Engineer: The target is the sulfur carrier protein ThiS from Bacillales: MNLLINGETYHLDVTTLKEVVTYFGLQEGLVVTEIDGKIIDRSKWLNTKVEDGMTIELVHFVGGG

The starting antibody Fv, numbered sequentially along each chain, is: VH: QVQLVQSGAEVKKPGSSVKVSCKASGGSISYHAISWVRQAPGQGLEWMGWIIPILGVTNYAQKFQGRVIITADESSNTAYMELNSLKSEDTAVYYCAKINNAYRVGEENTATRAMDIWGQGTMVTVSS VL: DIVLTQTPLSLPVSLGDQASISCRSSQSLLDSDGNTYLHWYLQKPGQSPKLLIYKVSNRASGVPDRFSGSGSGTDFTLKISRVEAEDLGVYFCSQAVTGRPITFGAGTKLELK

Predicted starting complex, target first:
């Protein structure tokens, strides 16, 4: 399916928001996800289905600790 | 330009607690880390911990684990540091600082991880 | 924890001198992303620390070009080509390596002879 992630088109074989985050290999506790301007809490990622043409924003936090 | 303004100086007795505030203006604290650093008189800088306000995630230096609580209130754009069971050795200036530590996934990593904006400092004196 | 050792601890200078400050880490500061997160801060008398150099060699906004940073791995240097009165104060190096607590060097006091 085609997803618009941070303004770029990705062609991914995914079903859930959790799978989108996993595709990028990020530490899940340090990622913020937004769909249509709404933050989607990490606890809801597994049950949040993604659809073709969906717009997703992902922000990753890094640093010491 | 972001500015950080801290609460005023405090004088405390041993065994008590202090809570220092750090209010931001000119930009949101949500998508940053807010770090707390202290400096005892005539001494160097000591990192205490940070919070990422939008995630509620904290990280504490091991020395302060169990005594420090760092919180944030996004609606007031304010971070807080509470230090419990105060001792005379806790007499110091306490600083908050903003860390540039976030970037958009799939884009170039522009996070410097540096403390680029500092508050003015809050003197906490612990004496009997 | 990563230990940062600064030398000298006190650096007496005359205005116009070149100054050089060393920061040595107990472990490599090269992070897995290929960046080196070694920073320099200046604390002028009676003031908060201020970011001077980030990621070894990048000057923060408003920092004059007489300040330069260099180094790699475990050995880092801050140089001031011509010391001015406004440069006096305490210089701290700091690291922000992934998975490690943030630490600071003990500081180098730049002061007039």
């Amino acid at each position: 399916m085609n997803l618009l992630i941070n303004g770029e088109t990705y062609h991914l074989d995914v079903t859930t928001l959790k799978e989108v985050v996993t595709y990028f290999g990020l530490q899940e506790g340090l990622v913020v996800t937004e769909i249509d301007g709404k933050i989607i809490d990490r606890s809801k990622w597994l049950n949040t289905k993604v659809e073709d043409g969906m717009t997703i924003e992902l922000v990753h936090f890094v640093g010491g600790g | 330009q972001v500015q950080l303004v801290q609460s005023g100086a405090e004088v405390k007795k041993p065994g008590s607690s202090v809570k220092v505030s750090c209010k931001a203006s000119g930009g949101s604290i949500s998508y940053h880390a807010i770090s707390w650093v202290r400096q005892a008189p005539g001494q160097g800088l000591e990192w205490m911990g940070w919070i990422i306000p939008i995630l509620g995630v904290t990280n504490y230096a091991q020395k302060f684990q169990g005594r420090v609580i760092i919180t944030a209130d996004e609606s007031s754009n304010t971070a807080y540091m509470e230090l419990n069971s105060l001792k005379s050795e806790d007499t110091a200036v306490y600083y908050c600082a903003k860390i540039n530590n976030a970037y958009r996934v799939g884009e170039e990593n522009t996070a410097t991880r540096a403390m680029d904006i500092w508050g003015q400092g809050t003197m906490v004196t612990v004496s009997s | 924890d990563i230990v940062l050792t600064q030398t000298p601890l006190s650096l007496p200078v005359s205005l116009g001198d070149q100054a050089s400050i060393s920061c040595r880490s107990s472990q490599s500061l090269l992070d897995s992303d290929g960046n080196t997160y070694l920073h320099w801060y200046l604390q002028k008398p009676g003031q908060s620390p201020k970011l001077l150099i980030y990621k070894v060699s990048n000057r923060a906004s408003g920092v004059p070009d007489r300040f330069s940073g260099s180094g790699s791995g475990t050995d880092f240097t801050l140089k001031i080509s011509r010391v001015e009165a406004e440069d006096l104060g305490v210089y701290f190096c700091s690291q922000a390596v992934t998975g490690r607590p943030i630490t600071f060097g003990a500081g180098t006091k730049l002061e007039l002879k």

Analyst: All structures and binding changes here are computed predictions, not laboratory measurements.

Engineer: Light-chain Arg100, in CDR-L3, makes a backbone-to-backbone hydrogen bond with target Gly65. Is it true that R100L would leave predicted binding unaffected?

Analyst: Yes, essentially. Leucine keeps that bond, which probably doesn't depend on the side chain. The parent sequence stays.

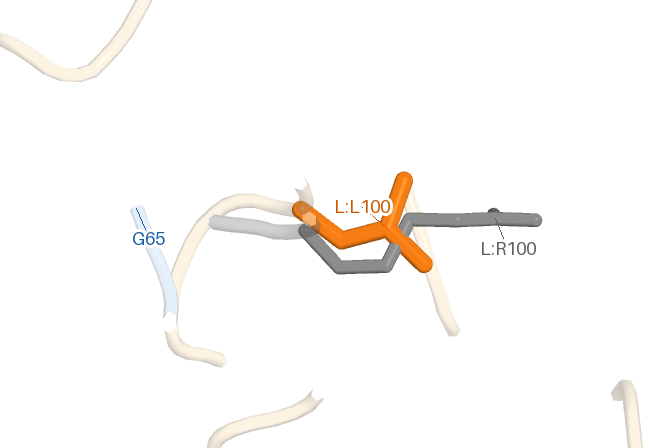
Light-chain R100L beside Gly65, with the old side chain gray, the new one orange and target residues blue. Here and below, any dashes link polar atoms that lie close in one sampled model; the description keeps to bonds found in a majority of the models.

Engineer: In CDR-H3, Tyr103 hydrogen-bonds to target His60 through backbone and side chain and packs against His60 and Val62, while Gly106 grazes target Tyr10. Could heavy-chain Y103H/G106S weaken the interaction?

Analyst: Yes, it is predicted to. Serine gains a hydrogen bond to Tyr10, but histidine keeps only the backbone bond, and heavy-chain Tyr31 loses its packing on target Phe61. Neither mutation can be blamed alone.

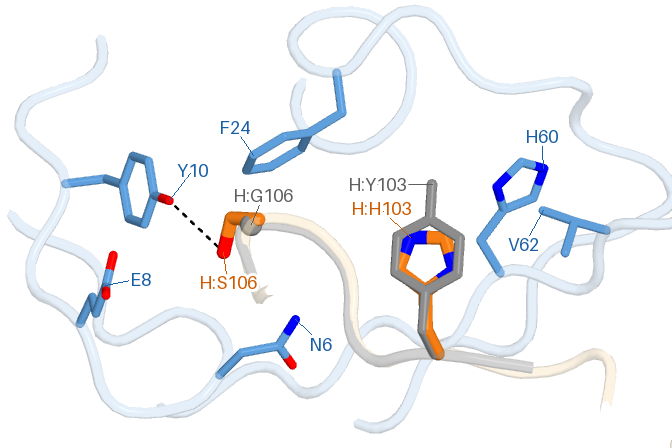
Heavy-chain Y103H/G106S with target Tyr10, His60 and Val62.

Engineer: Ile52, in CDR-H2, rests on target Phe61. Would the heavy-chain I52L candidate bind more weakly than the parent sequence, or more strongly?

Analyst: More weakly, by prediction. Leucine still meets Phe61, but heavy-chain Tyr103 slips off target Val62. Isoleucine's branching near the backbone may seat the ring better.

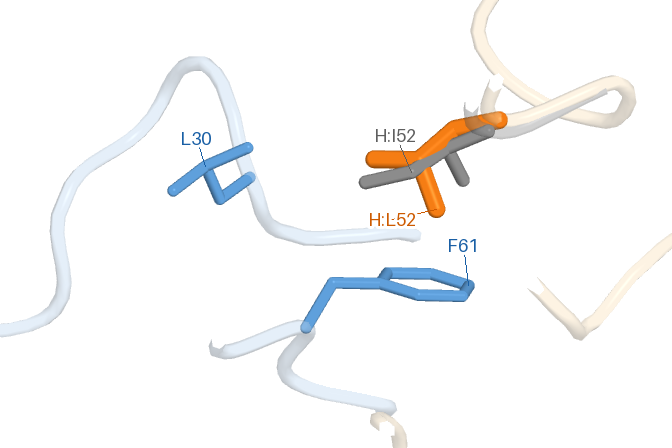
Heavy-chain I52L with target Leu30 and Phe61.

Engineer: Light-chain Gly99 brushes target Gly63 and Gly65. Assess whether light-chain G99N together with heavy-chain I52L is likely to gain or lose affinity.

Analyst: It is expected to lose affinity. Leucine again contacts Phe61, and asparagine only skims the target's glycine tail, apparently offering nothing to offset I52L.

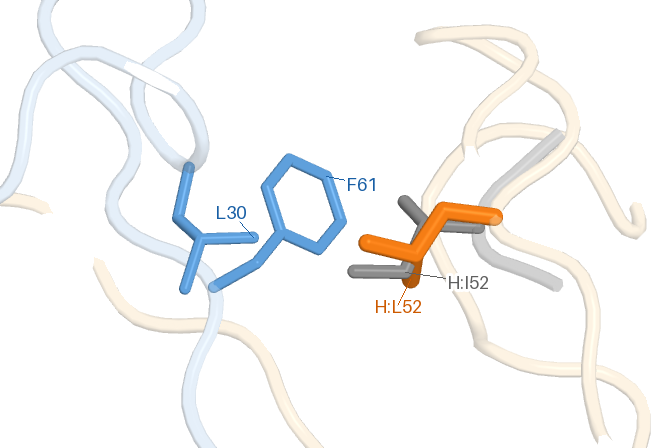
Heavy-chain I52L in the double mutant, with target Leu30 and Phe61.

Engineer: Ile54, also in CDR-H2, lies against target Val32, Ile39 and Phe61. Categorise heavy-chain I54L: affinity-enhancing, affinity-reducing or affinity-neutral.

Analyst: Neutral in the predictions, so it isn't kept. Leucine gives up Phe61 but holds Val32 and Ile39, which seems to be enough hydrophobic contact.

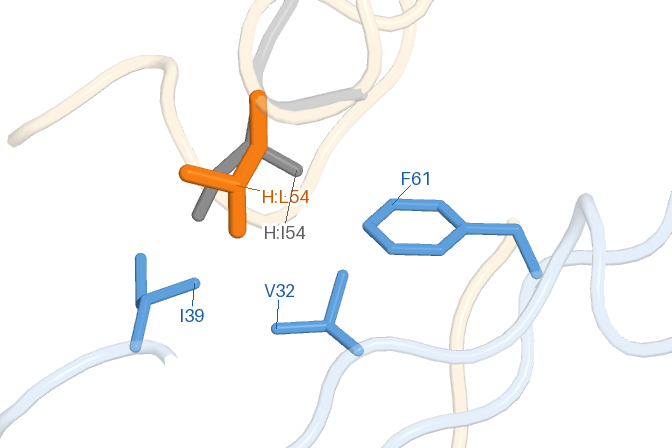
Heavy-chain I54L with target Val32, Ile39 and Phe61.

Engineer: Back to heavy-chain Tyr103, on target His60 and Val62. Is it true that Y103D would leave binding unaffected?

Analyst: Yes, predicted binding barely moves. Aspartate retains the backbone bond and packing with His60, though heavy-chain Tyr31 and Val105 shed some contacts. An aromatic ring appears dispensable here.

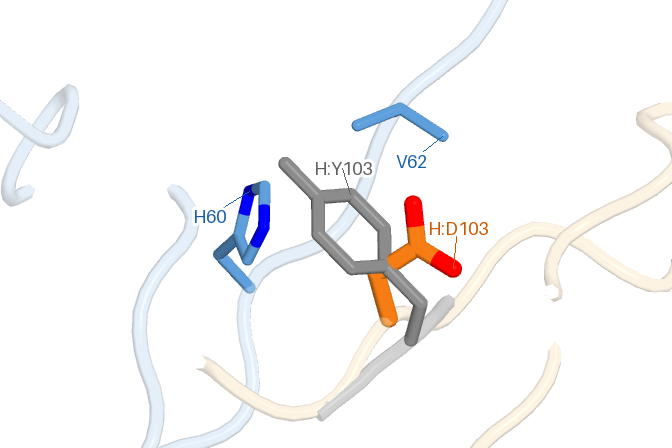
Heavy-chain Y103D with target His60 and Val62.

Engineer: Tyr31, in CDR-H1, packs against target Val32, Val59 and Phe61 and hydrogen-bonds to Glu34. Light-chain Val97 grazes the tail. Could heavy-chain Y31N with light-chain V97A weaken the interaction?

Analyst: Unlikely; it is predicted to stay similar. Asparagine only brushes Phe61, and alanine Gly64. The contacts don't explain why losing so much costs so little.

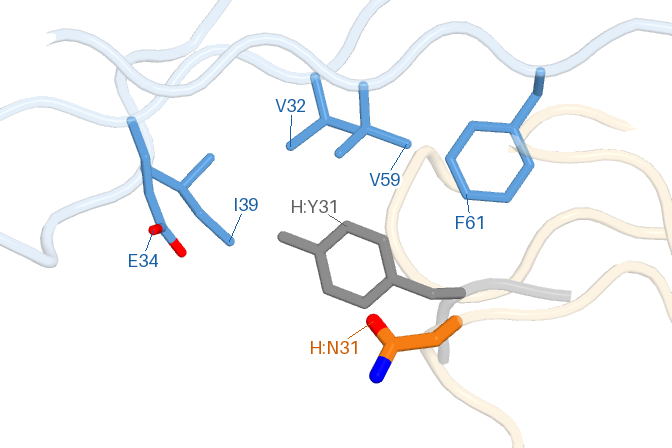
Heavy-chain Y31N with target Val32, Glu34, Val59 and Phe61.

Engineer: Val105, in CDR-H3, nestles among target Phe24, Leu26, Leu58, Val59 and His60, its backbone bonded to Asn6 and Leu58. Would heavy-chain V105I bind more weakly or more strongly?

Analyst: More weakly, the predictions say. Isoleucine keeps both bonds and all the packing except Val59. The pocket may be too snug for an extra carbon.

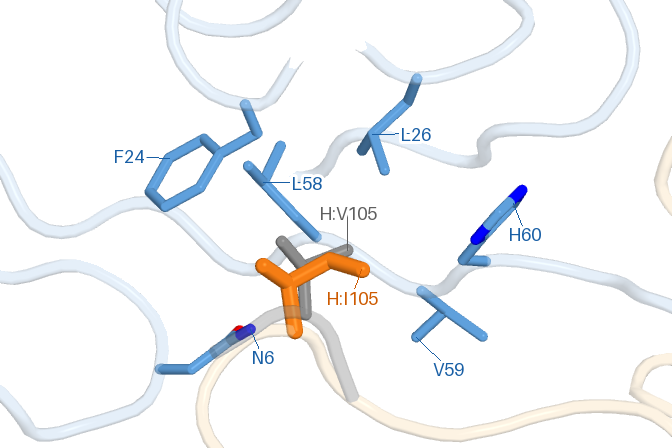
Heavy-chain V105I with target Phe24, Leu26, Leu58, Val59 and His60.

Engineer: Ala111, further along CDR-H3, only just reaches target Val62. Is heavy-chain A111L likely to gain or lose affinity?

Analyst: It is expected to gain, and becomes the parent sequence. Leucine packs against Val62, as does light-chain Thr98 now. Covering that hydrophobic side chain plausibly outweighs what is lost: heavy-chain Trp50's bond to target Gly64, and heavy-chain Tyr103's side-chain bond to His60 and contact with Val62.

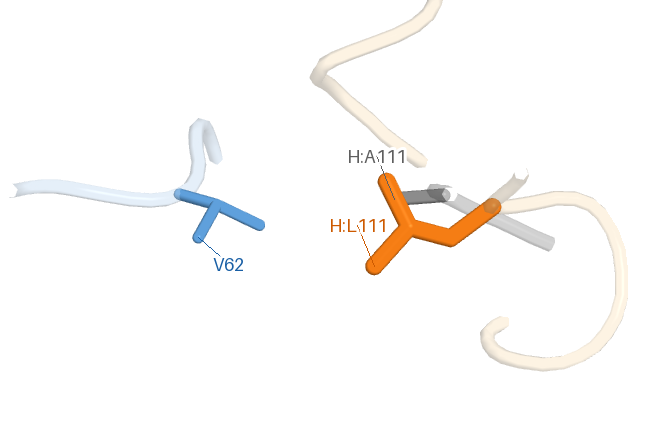
Heavy-chain A111L with target Val62.

Engineer: Heavy-chain Tyr103 now has just its backbone bond and packing with target His60. How would you categorise Y103H alone?

Analyst: Affinity-reducing, as modelled. Histidine keeps only the backbone bond. CDR-H2 gains tail contacts, but heavy-chain Leu111 and light-chain Thr98 both leave Val62, so the cost may be indirect.

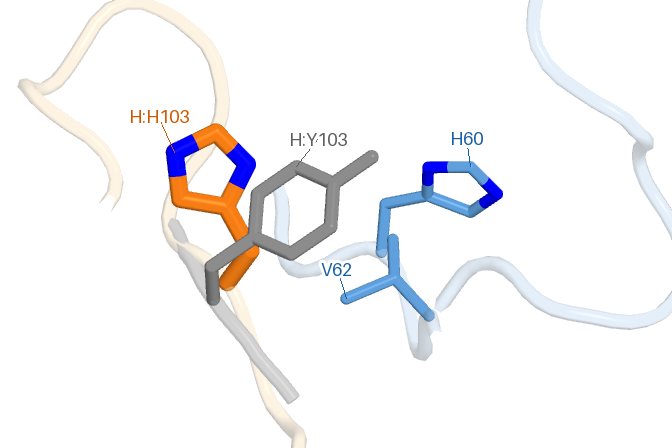
Heavy-chain Y103H with target His60 and Val62.

Engineer: Heavy-chain Val105 still sits against target Phe24, Leu26 and Leu58. Is it true that V105F would leave binding unaffected?

Analyst: No, predicted binding drops sharply. The backbone bonds survive, but phenylalanine packs only against Phe24. As with isoleucine, the likely trouble is size: the ring seems unable to settle between the leucines.

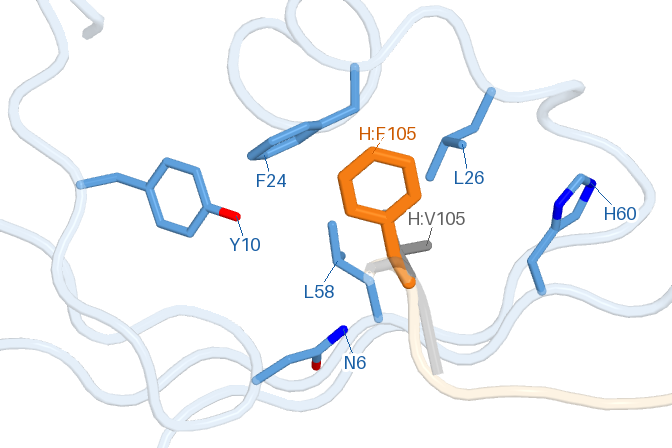
Heavy-chain V105F with target Phe24, Leu26 and Leu58.

Engineer: Glu107, in CDR-H3, makes glancing contact with target Asn6. Could heavy-chain E107K weaken the interaction?

Analyst: Unlikely; it is predicted to strengthen it, and joins A111L in the parent sequence. Lysine still only grazes Asn6. Heavy-chain Tyr103 regains its side-chain bond to His60, and heavy-chain Arg104 trades a bond to Asn6 for packing on Val59. Positive charge may suit a region bearing target Glu8 and Glu57.

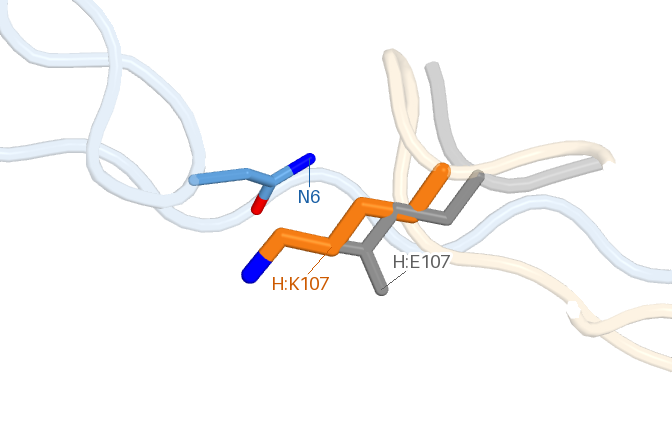
Heavy-chain E107K with target Asn6.

Engineer: In CDR-L3, Gly99 skims target Gly63 through Gly65, and Ile102 skims Gly65. Would light-chain G99D/I102V bind more weakly or more strongly?

Analyst: Probably neither; the predictions are roughly equal. Aspartate stays marginal, valine has no lasting contact, and light-chain Thr98 leaves Val62. These contacts seem to contribute little in this pose.

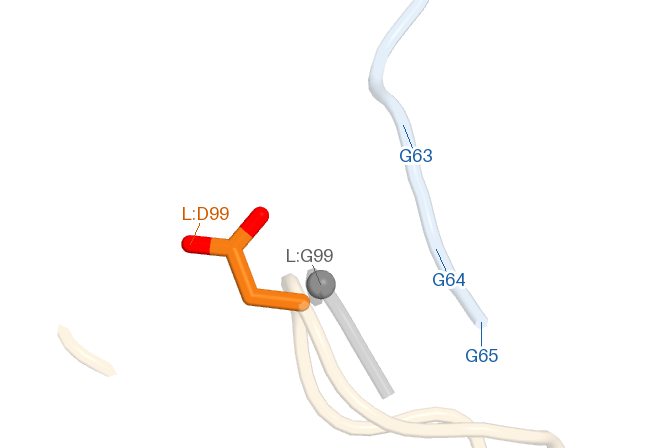
Light-chain G99D with target Gly63, Gly64 and Gly65.

Engineer: Asn59, in CDR-H2, lightly touches target Gly64 and Gly65. Is heavy-chain N59Y likely to gain or lose affinity?

Analyst: Likely neither; predicted affinity holds, so asparagine stays. Tyrosine packs against Gly63 and Gly64 and hydrogen-bonds to the Gly64 backbone. Pinning a flexible tail might cost as much as these contacts return.

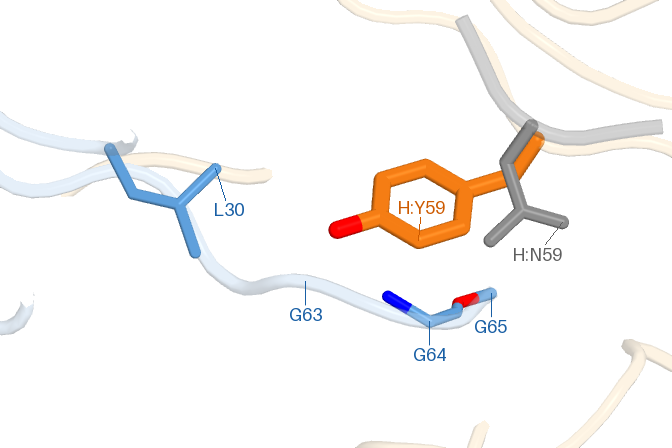
Heavy-chain N59Y with target Leu30, Gly63, Gly64 and Gly65.

Engineer: Arg104, in CDR-H3, forms a salt bridge with target Glu57 and lies against Asn6 and Val59. Categorise heavy-chain R104D.

Analyst: Strongly affinity-reducing in the predictions. Aspartate keeps the Asn6 contact but puts a negative charge beside Glu57, presumably turning attraction into repulsion.

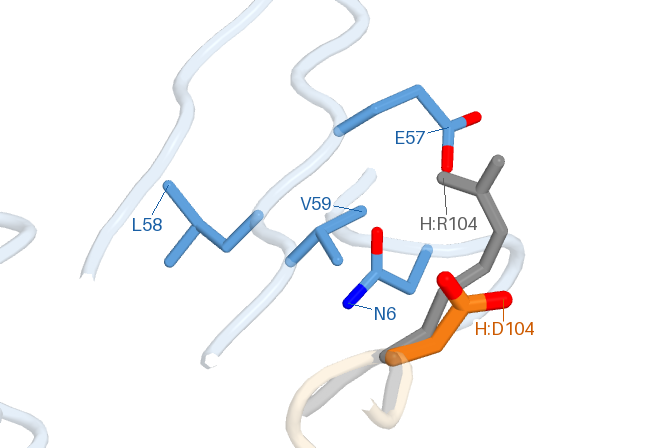
Heavy-chain R104D with target Asn6, Glu57 and Val59.

Engineer: Light-chain Val97 now has no persistent contact with the target. Is it true that V97L would leave binding unaffected?

Analyst: Yes, as modelled. Heavy-chain Asn59 picks up a bond to the target's Gly64 backbone, but leucine itself seems out of reach.

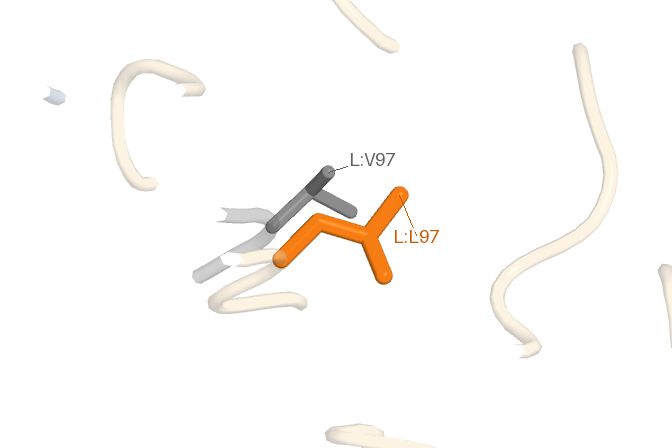
Light-chain V97L, with no target residue close enough to draw.

Engineer: In CDR-H3, Tyr103 packs against target His60 and bonds to it through backbone and side chain, while Arg113 leans on Val62. Could heavy-chain Y103H/R113G weaken the interaction?

Analyst: Unlikely; predicted binding strengthens, and both mutations are kept. Histidine holds the His60 backbone bond and packs against Val62. Glycine bonds backbone-to-backbone with Gly64, and heavy-chain Trp50 and Ile99 close on the tail, although a few contacts go, including heavy-chain Tyr31's bond to Glu34. Removing arginine may make room for the tail. Y103H alone fares badly in an earlier parent sequence, but no candidate isolates R113G, so the credit belongs to the pair.

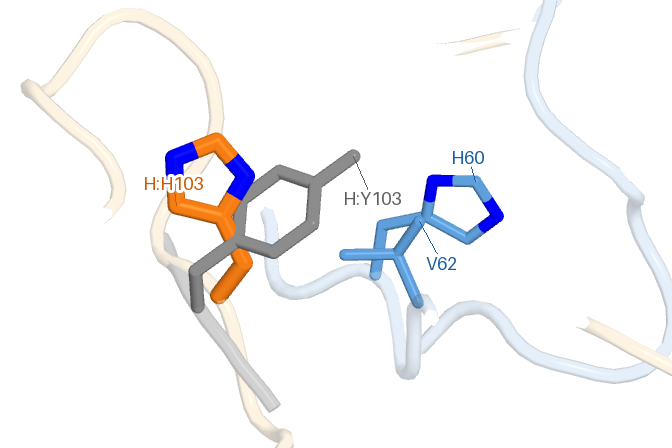
Heavy-chain Y103H in the double mutant, with target His60 and Val62.

Engineer: Which design is best overall?

Analyst: That candidate, carrying heavy-chain Y103H/E107K/A111L/R113G. It has a confidently modelled interface and is predicted to bind far better than the start: VH: QVQLVQSGAEVKKPGSSVKVSCKASGGSISYHAISWVRQAPGQGLEWMGWIIPILGVTNYAQKFQGRVIITADESSNTAYMELNSLKSEDTAVYYCAKINNAHRVGKENTLTGAMDIWGQGTMVTVSS VL: DIVLTQTPLSLPVSLGDQASISCRSSQSLLDSDGNTYLHWYLQKPGQSPKLLIYKVSNRASGVPDRFSGSGSGTDFTLKISRVEAEDLGVYFCSQAVTGRPITFGAGTKLELK

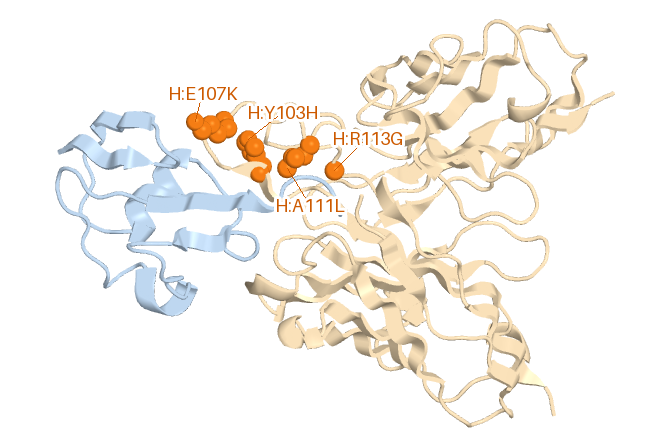
The final complex, with the target pale blue, the antibody pale orange and the changed side chains as orange spheres.

Engineer: What does this target want from a binder?

Analyst: The predictions favor a CDR-H3 whose backbone pairs with target Leu58, His60 and Val62. On the heavy chain, they favor a small hydrophobic valine at 105 against Phe24, Leu26 and Leu58, arginine at 104 facing Glu57, and lysine at 107, which forms a salt bridge with Glu8 in the final model. Target Phe61 and its neighbors suit aliphatic side chains in CDR-H2: isoleucine at 52, isoleucine or leucine at 54, and leucine at 55.

Covering target Val62 also appears useful. Heavy-chain Leu111 does so when introduced, though heavy-chain His103 and light-chain Asp33 and Tyr37 take over in the final model. There the glycine tail is held largely by hydrogen bonds to its backbone, from heavy-chain Trp50 and Gly113 and from CDR-L3.

On the heavy chain, the predictions argue against extra bulk at 105, negative charge at 104, leucine at 52, and histidine at 103 without the accompanying changes.